Client: The target is nuclear transport factor 2 from Harpellales: MATSMEQVSKEFTAFYYNTFDANRADLRPLYRAGSMLTFEGQQFMGLDSIMEKLQGLSFQKVAHQISTCEFQPSNPQMSSIIILVTGFLLIDNEQHPHQFSQVFQLSMDNGSWFVQNDIFRFIFA

The starting minibinder is: SKILTLDEFKRAAKKKAKALPGVAKVYNNPKLLKKMYDKYEKDNPDEPVTELDLLRFTHYLLASPAPKGEIDEDAEAAKVVAYANENRRLSQ

Predicted starting complex, target first:
Amino acid sequence: MATSMEQVSKEFTAFYYNTFDANRADLRPLYRAGSMLTFEGQQFMGLDSIMEKLQGLSFQKVAHQISTCEFQPSNPQMSSIIILVTGFLLIDNEQHPHQFSQVFQLSMDNGSWFVQNDIFRFIFA
Amino acid sequence: SKILTLDEFKRAAKKKAKALPGVAKVYNNPKLLKKMYDKYEKDNPDEPVTELDLLRFTHYLLASPAPKGEIDEDAEAAKVVAYANENRRLSQ
């Protein structure tokens, strides 16, 4: 159980950011109507609203660098994982990256993991 | 954090506009910059701007969508209902 969730967490995190950085429209299959994104304090409910927000971000080019990735089971009665990511985000032509944190809660639907909750925030000193 | 003089702020804004095309419209337009900054810092509009404030404001601009006018309350309520219904299904 813990080893399987560890593998899911690491594989999901790598896939998420590689996909985000390459073409974030391709993240659509990870979200559902029951998903919520909070992005810098603004909430977006459901697949279409979340994708509209992510595709509407004004990033011309972006690269995530993961510093830490921590996970744990988030519901003892169901397959559910909470993941805390910290790292740096290079945006456009800036030389210095922006620090960020992001929380994912993954849930299972019909044999597939999906993002139930997603919370993103820039971090500053 | 260091308090920026007006000239320091203008130079920093120009540098941000070059590096971040997505916020350049705001940083290159003094009237829009003041309007957006006043909206961002509504509680303390006359306080000096620090380097940390500029960073926080840049994050605010990067996170902000284009202005969309007032909120459609019926559409927002429908989203909440759809969200609740789907999550009831998922918990079954």

Consultant: Every structure and outcome here is a computed prediction, with no lab measurement behind it.

Client: The first step edits the binder with K16->I, G22->A and E86->D. True or false: binding changes very little.

Consultant: False; predicted binding deteriorates. Isoleucine cannot keep K16's salt bridge to target E94. G22 only grazes target S58 and D92, while E86 rests against target A33 and G34. The variant cannot be placed reliably, so the lost charge pair is only one possible cause.

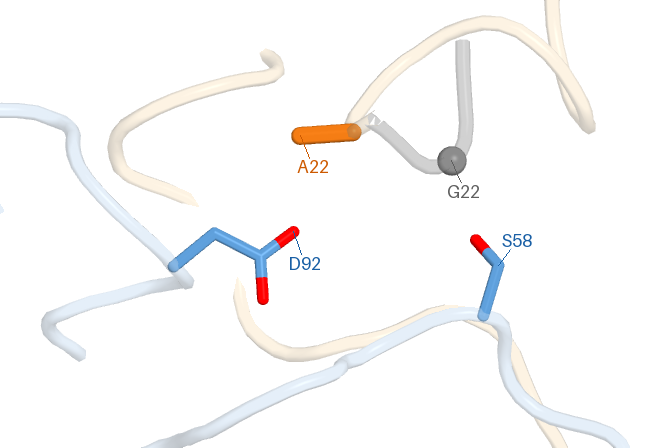
G22->A overlaid on the earlier pose near target S58 and D92, with the old side chain gray, the new one orange and target residues blue. Only one of the repeated predictions is pictured each time, with dashes for its possible hydrogen bonds; the text follows the consensus of the predictions, so the two can differ.

Client: Do P21->R, A63->H and L90->Y improve, impair or maintain binding?

Consultant: They likely impair it greatly. P21 lies against target Q60 and D92, A63 against target F39 and E40, and L90 against target D109 and F114. Each replacement is larger, so crowding is plausible, but no dependable pose emerges to show it.

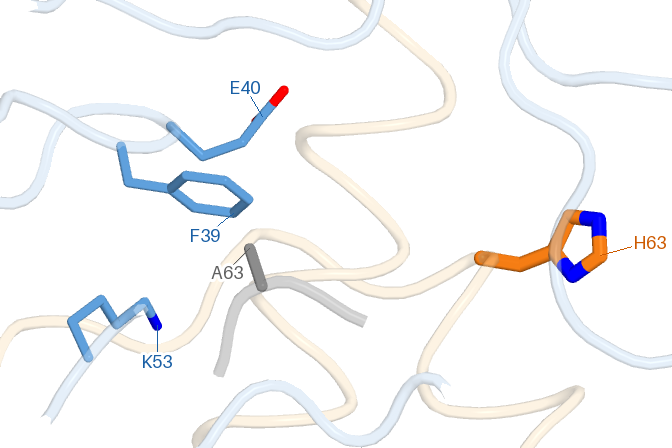
A63->H overlaid on the earlier pose, with target F39, E40 and K53.

Client: Are L20->K, G22->S and R56->S an improvement?

Consultant: No, a large predicted regression. The binder's loop residue L20 meets target I91, D92 and E94, and its R56 leans on target F124. Lysine may suit the greasy I91 poorly, and serine lacks arginine's reach, though the new placement is uncertain.

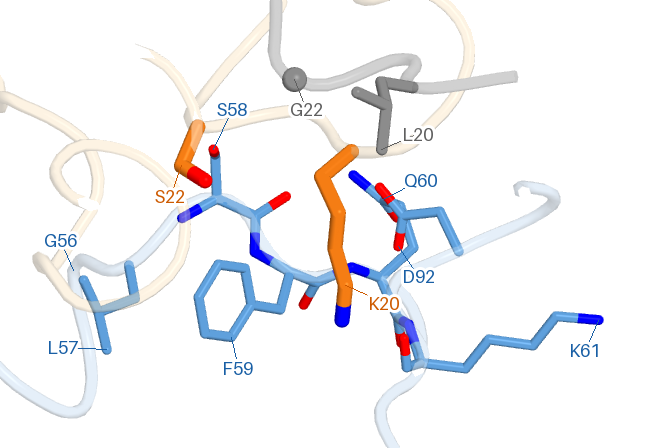
L20->K and G22->S overlaid on the earlier pose, with target S58, F59, Q60 and D92.

Client: True or false: N87->K alone makes little difference.

Consultant: False; modelled binding worsens. N87, in the binder's fifth helix, hydrogen-bonds to target Q116 and the backbone of target G34. A long lysine probably cannot replace the short amide in this arrangement, and the variant has no reliable pose.

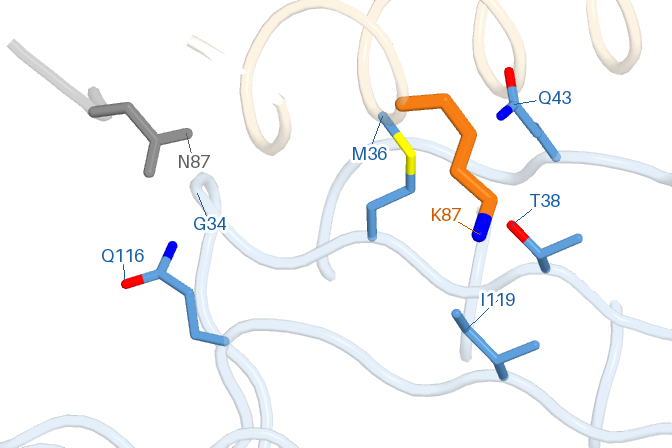
N87->K overlaid on the earlier pose, with target G34 and Q116.

Client: What is your estimate for L52->R?

Consultant: It likely improves binding greatly, replacing the start as the best design so far. L52, in the fourth helix, rests on target F124, whereas arginine only brushes target F124 and A125, which hardly explains the gain. Elsewhere, binder A19, L62 and Y83 gain packing against target N93, H98 and E40 respectively, and binder N87 now lies against target F124. The benefit may come from the interface settling differently.

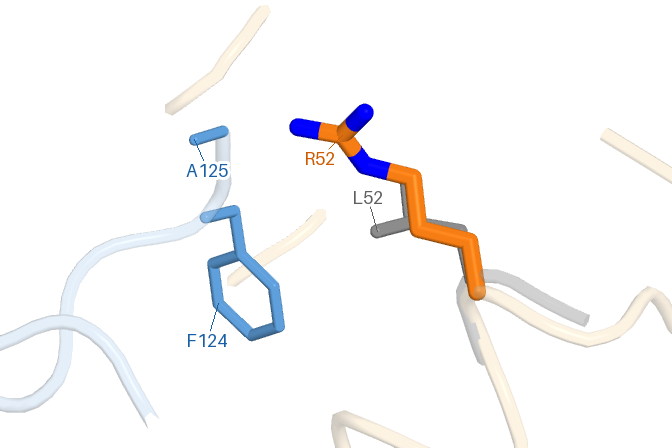
L52->R with target F124 and A125.

Client: With R52 kept, do L20->V and H59->S improve binding?

Consultant: No, the prediction is far worse. L20 touches target I91 and E94, while H59 hydrogen-bonds to target H98 and nestles against target F122 and F124. Valine is shorter and serine has no ring, so either could leave a gap, but the variant's position is unresolved.

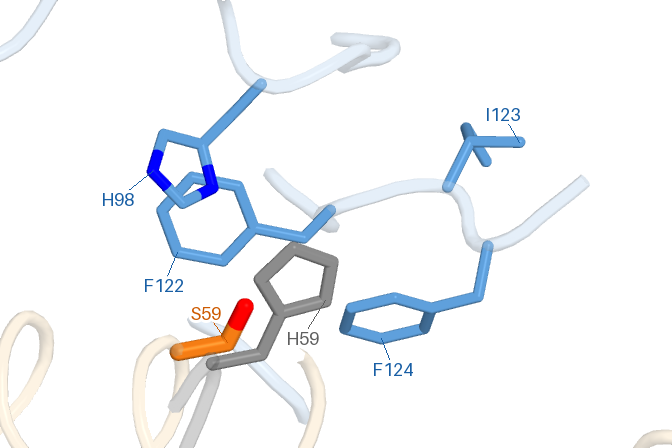
H59->S with target H98, F122 and F124.

Client: True or false: N87->F leaves binding much the same.

Consultant: False; predicted binding falls sharply. With binder N87 beside target F124, an aromatic partner might seem attractive. Yet no trustworthy complex results, and the old contact does not explain why.

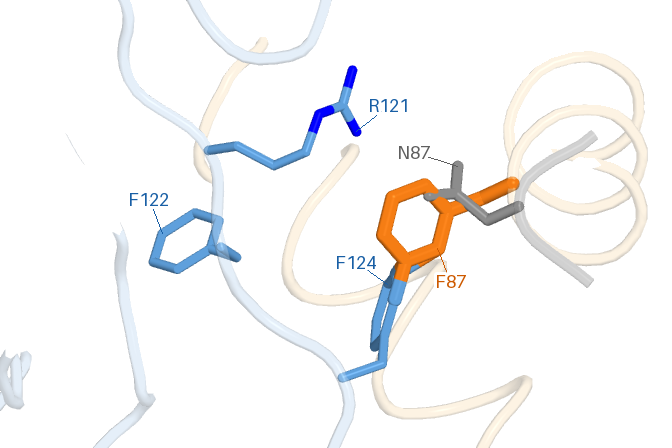
N87->F with target R121, F122 and F124.

Client: Do P21->H and R52->L help, hurt or change nothing?

Consultant: They likely hurt a great deal. Histidine replaces a rigid proline beside target Q60 and D92, and leucine returns near target F124. The pose becomes uncertain. Undoing the earlier gain at binder position 52 probably contributes, while the histidine's share is unknown.

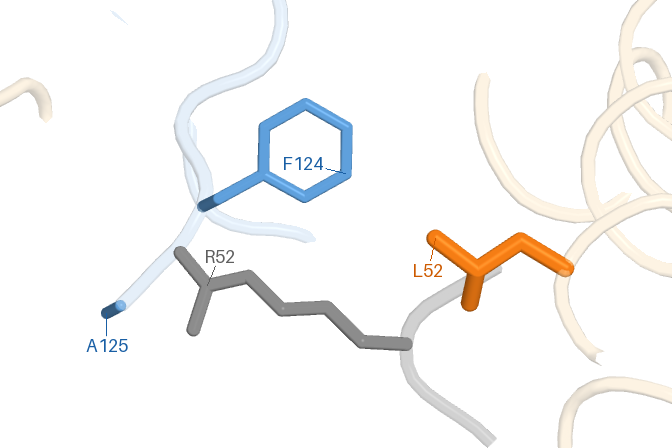
R52->L overlaid on the earlier pose, with target F124 and A125.

Client: Does L20->F represent an improvement?

Consultant: No, a large computed setback. Leucine fits against target I91 and E94, while the phenylalanine variant finds no convincing placement. Both side chains are hydrophobic, which suggests that size and shape matter here too.

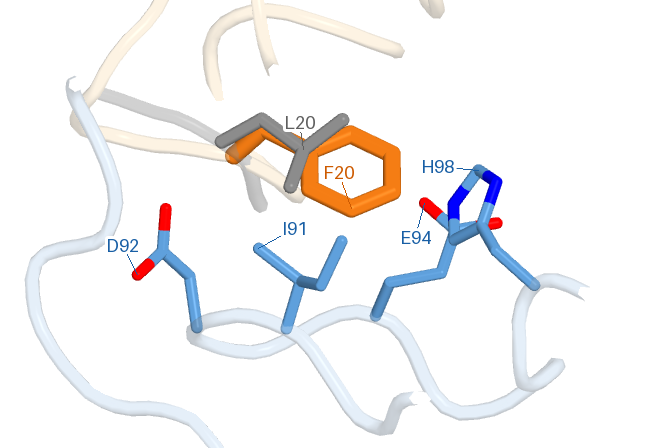
L20->F with target I91, D92, E94 and H98.

Client: True or false: R52->M with L62->F has little effect.

Consultant: False; expected binding drops steeply. L62 sits among target F59, I91, H98 and F122, a largely hydrophobic patch where a rigid ring may not fit. Methionine also removes the charge near target F124 and A125. Either edit could be responsible, and there is no firm pose to inspect.

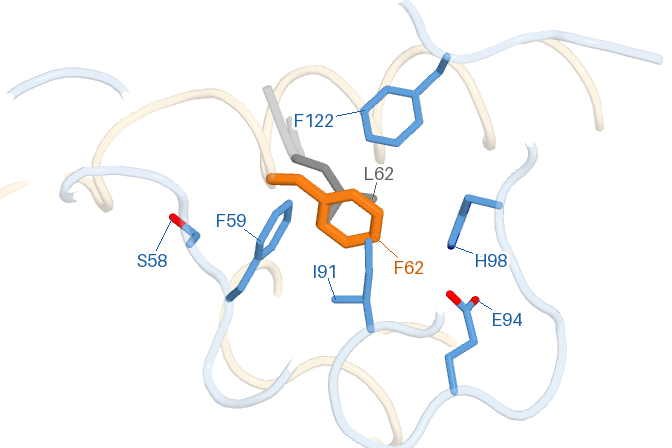
L62->F with target F59, I91, H98 and F122.

Client: How would you estimate A19->S, P21->M and N87->K together?

Consultant: They likely improve binding, and all are carried forward. S19 keeps alanine's backbone hydrogen bond to target N93 and its packing there and at target E94. M21 retains proline's contact with target Q60, reaches target S58 and makes a backbone hydrogen bond to target D92, plausibly using the NH that proline lacks. K87 trades contact with target F124 for a place near the similarly positive target R121, which looks unfavorable. This step alone cannot assign the credit.

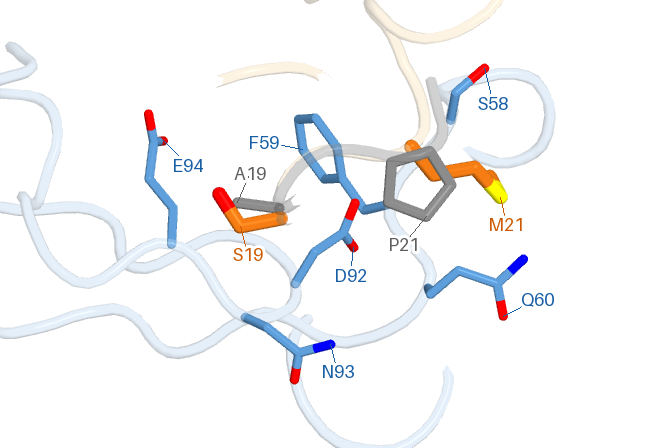
A19->S and P21->M with target S58, Q60, D92, N93 and E94.

Client: Is adding A63->L and A66->T an improvement?

Consultant: No, a large predicted regression. L63 keeps alanine's contacts with target F39, E40 and K53 and adds target L57 and F122. T66 hydrogen-bonds to target S58, which A66 only skimmed. However, binder L62 gains a backbone bond to S58 while losing its packing against target H98 and F122. The new contacts may be displacing more valuable ones.

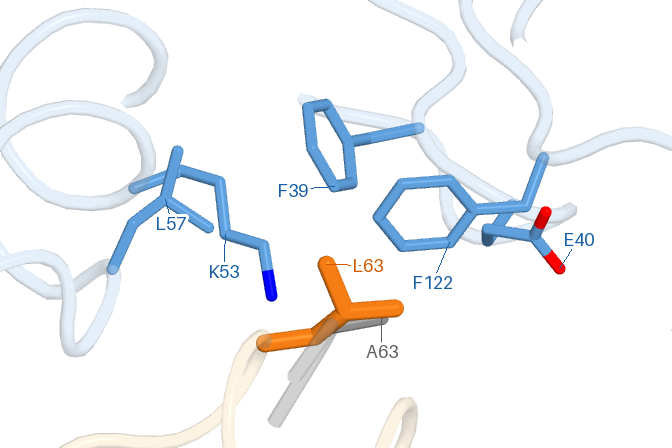
A63->L with target F39, E40, K53, L57 and F122.

Client: True or false: S64->N hardly changes binding.

Consultant: False; modelled binding deteriorates badly. S64, in a binder loop, makes only glancing contact with target K53, and the variant cannot be positioned with confidence. That light contact does not explain so large a loss.

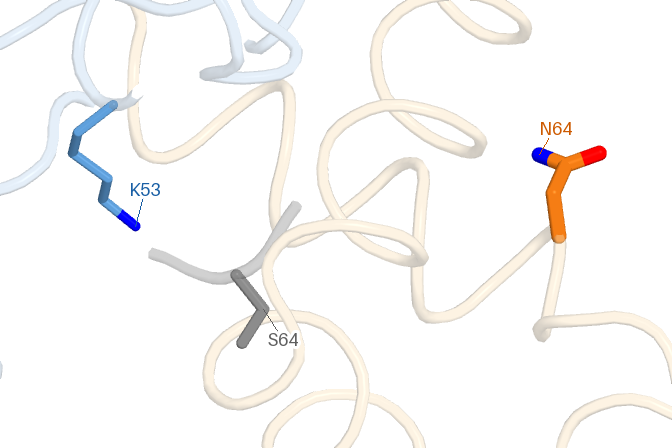
S64->N overlaid on the earlier pose, with target K53.

Client: Does L62->Q strengthen, weaken or preserve binding?

Consultant: It likely weakens it severely. L62 presses against the rings of target H98 and F122. The new pose is unreliable, but partly burying a polar amide there would probably cost favorable interactions with water and give poorer packing in return.

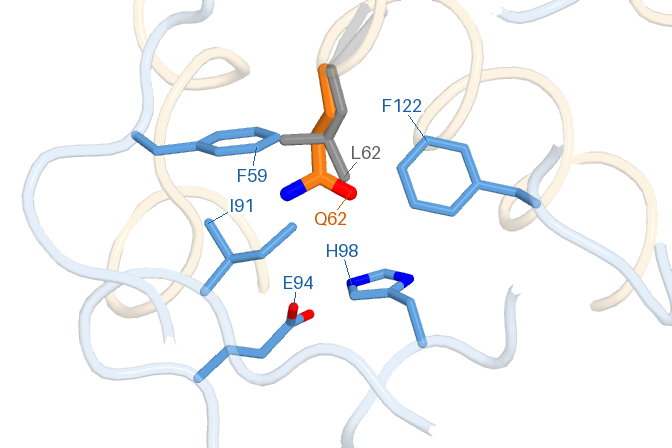
L62->Q overlaid on the earlier pose, with target I91, H98 and F122.

Client: Do T5->S, M21->P and K87->Q improve on the best design so far?

Consultant: No, they are predicted to be worse. Binder position 5 has no lasting target contact either way. Q87 replaces the like-charge pairing with a hydrogen bond to target R121 and touches target F124, and binder R52 gains a bond to target A125's backbone. Proline, however, gives up the backbone bond to target D92. That may outweigh the gains, although the edits are not separated.

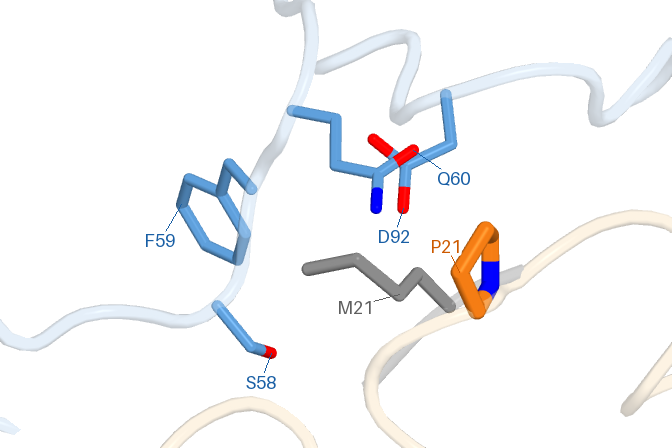
M21->P with target S58, Q60 and D92.

Client: True or false: S19->R changes binding very little.

Consultant: False; computed binding is far poorer. S19 lies against target N93 and E94, bonded backbone to backbone with N93, as alanine was. Arginine may be too bulky for that close approach despite the nearby negative charge, though its placement is uncertain.

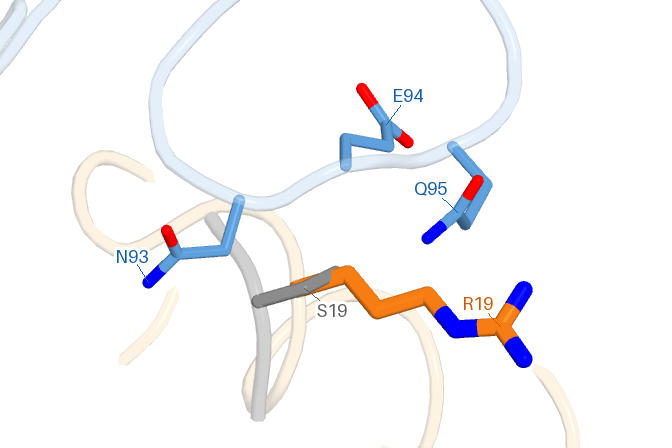
S19->R overlaid on the earlier pose, with target N93, E94 and Q95.

Client: What do you expect from K87->N?

Consultant: It likely impairs binding, so K87 stays. Asparagine removes the like-charge pairing with target R121, and both it and binder R52 settle against target F124, so the contacts do not explain the loss. Lysine is unfavorable in the starting design but preferred here, perhaps because the fifth helix now faces different target residues.

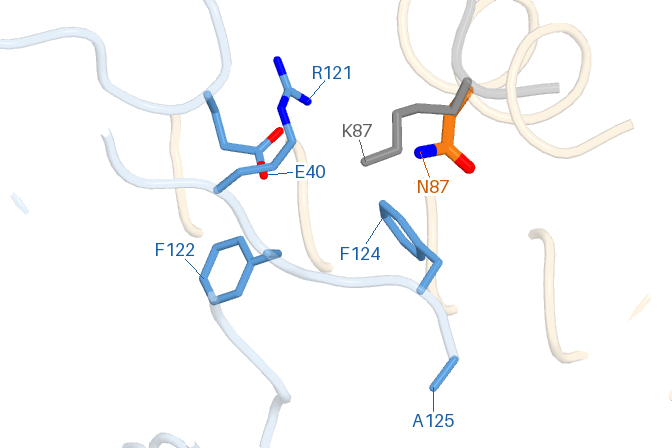
K87->N with target R121 and F124.

Client: Are M21->Y and Y40->L an improvement?

Consultant: Yes, a predicted improvement, and both are kept. Y21 preserves methionine's contact with target Q60 and backbone bond to target D92. It gives up packing against target S58, but lies against D92 and hydrogen-bonds to target N93. A ring with a hydroxyl plausibly suits these polar loops. Binder position 40 has no steady target contact before or after, though it could contribute through the fold.

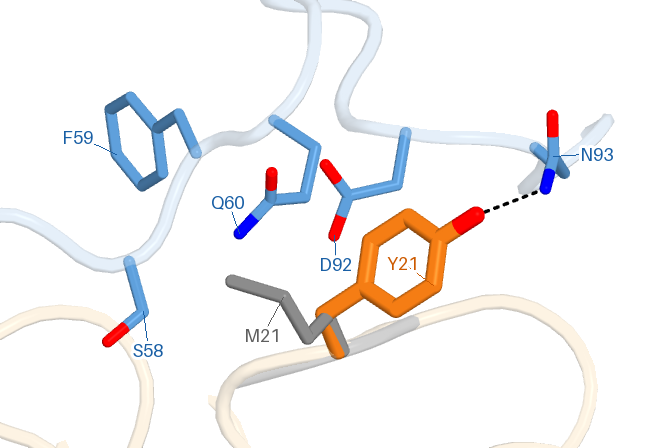
M21->Y with target S58, Q60, D92 and N93.

Client: Which design is best overall?

Consultant: The one from that step, carrying A19->S, P21->Y, Y40->L, L52->R and N87->K. It is predicted to bind far better than the start, with a confidently modelled interface: SKILTLDEFKRAAKKKAKSLYGVAKVYNNPKLLKKMYDKLEKDNPDEPVTERDLLRFTHYLLASPAPKGEIDEDAEAAKVVAYANEKRRLSQ

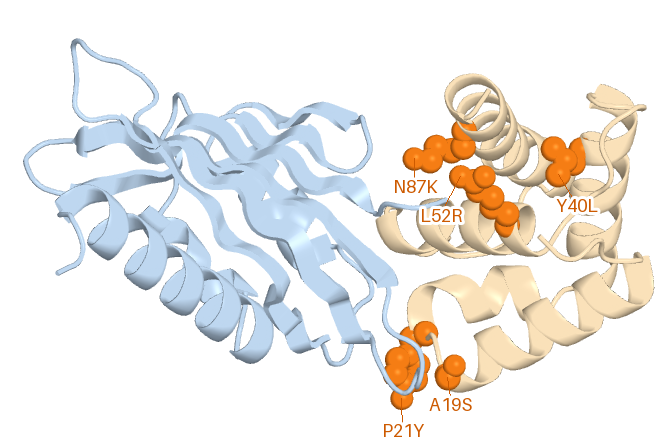
The whole final complex, with the target pale blue, the binder pale orange and side chains that differ from the start as orange spheres.

Client: What does this target want from a binder?

Consultant: Along the target's I91 to E94 stretch, the predictions favor a small residue at binder position 19, leucine at 20, and a residue at 21 that offers a backbone NH, with tyrosine in the best design. Binder K16 supplies a salt bridge to target E94, though its value is never isolated.

In the binder's fourth helix, they favor H59 and the aliphatic L62 against target H98 and F122, with a small A63 beside target F39 and E40. The evidence for 59 and 63 comes from combined edits. Arginine at binder position 52, near the target's terminal A125, gives the clearest single gain. In the fifth helix, binder Y83 hydrogen-bonds to target E40, and lysine at 87 is favored only alongside the other retained edits.

The predictions argue against arginine at binder position 19, phenylalanine at 20 or 87, glutamine at 62 and asparagine at 64. They also suggest avoiding extra contacts that pull L62 away from the target's rings.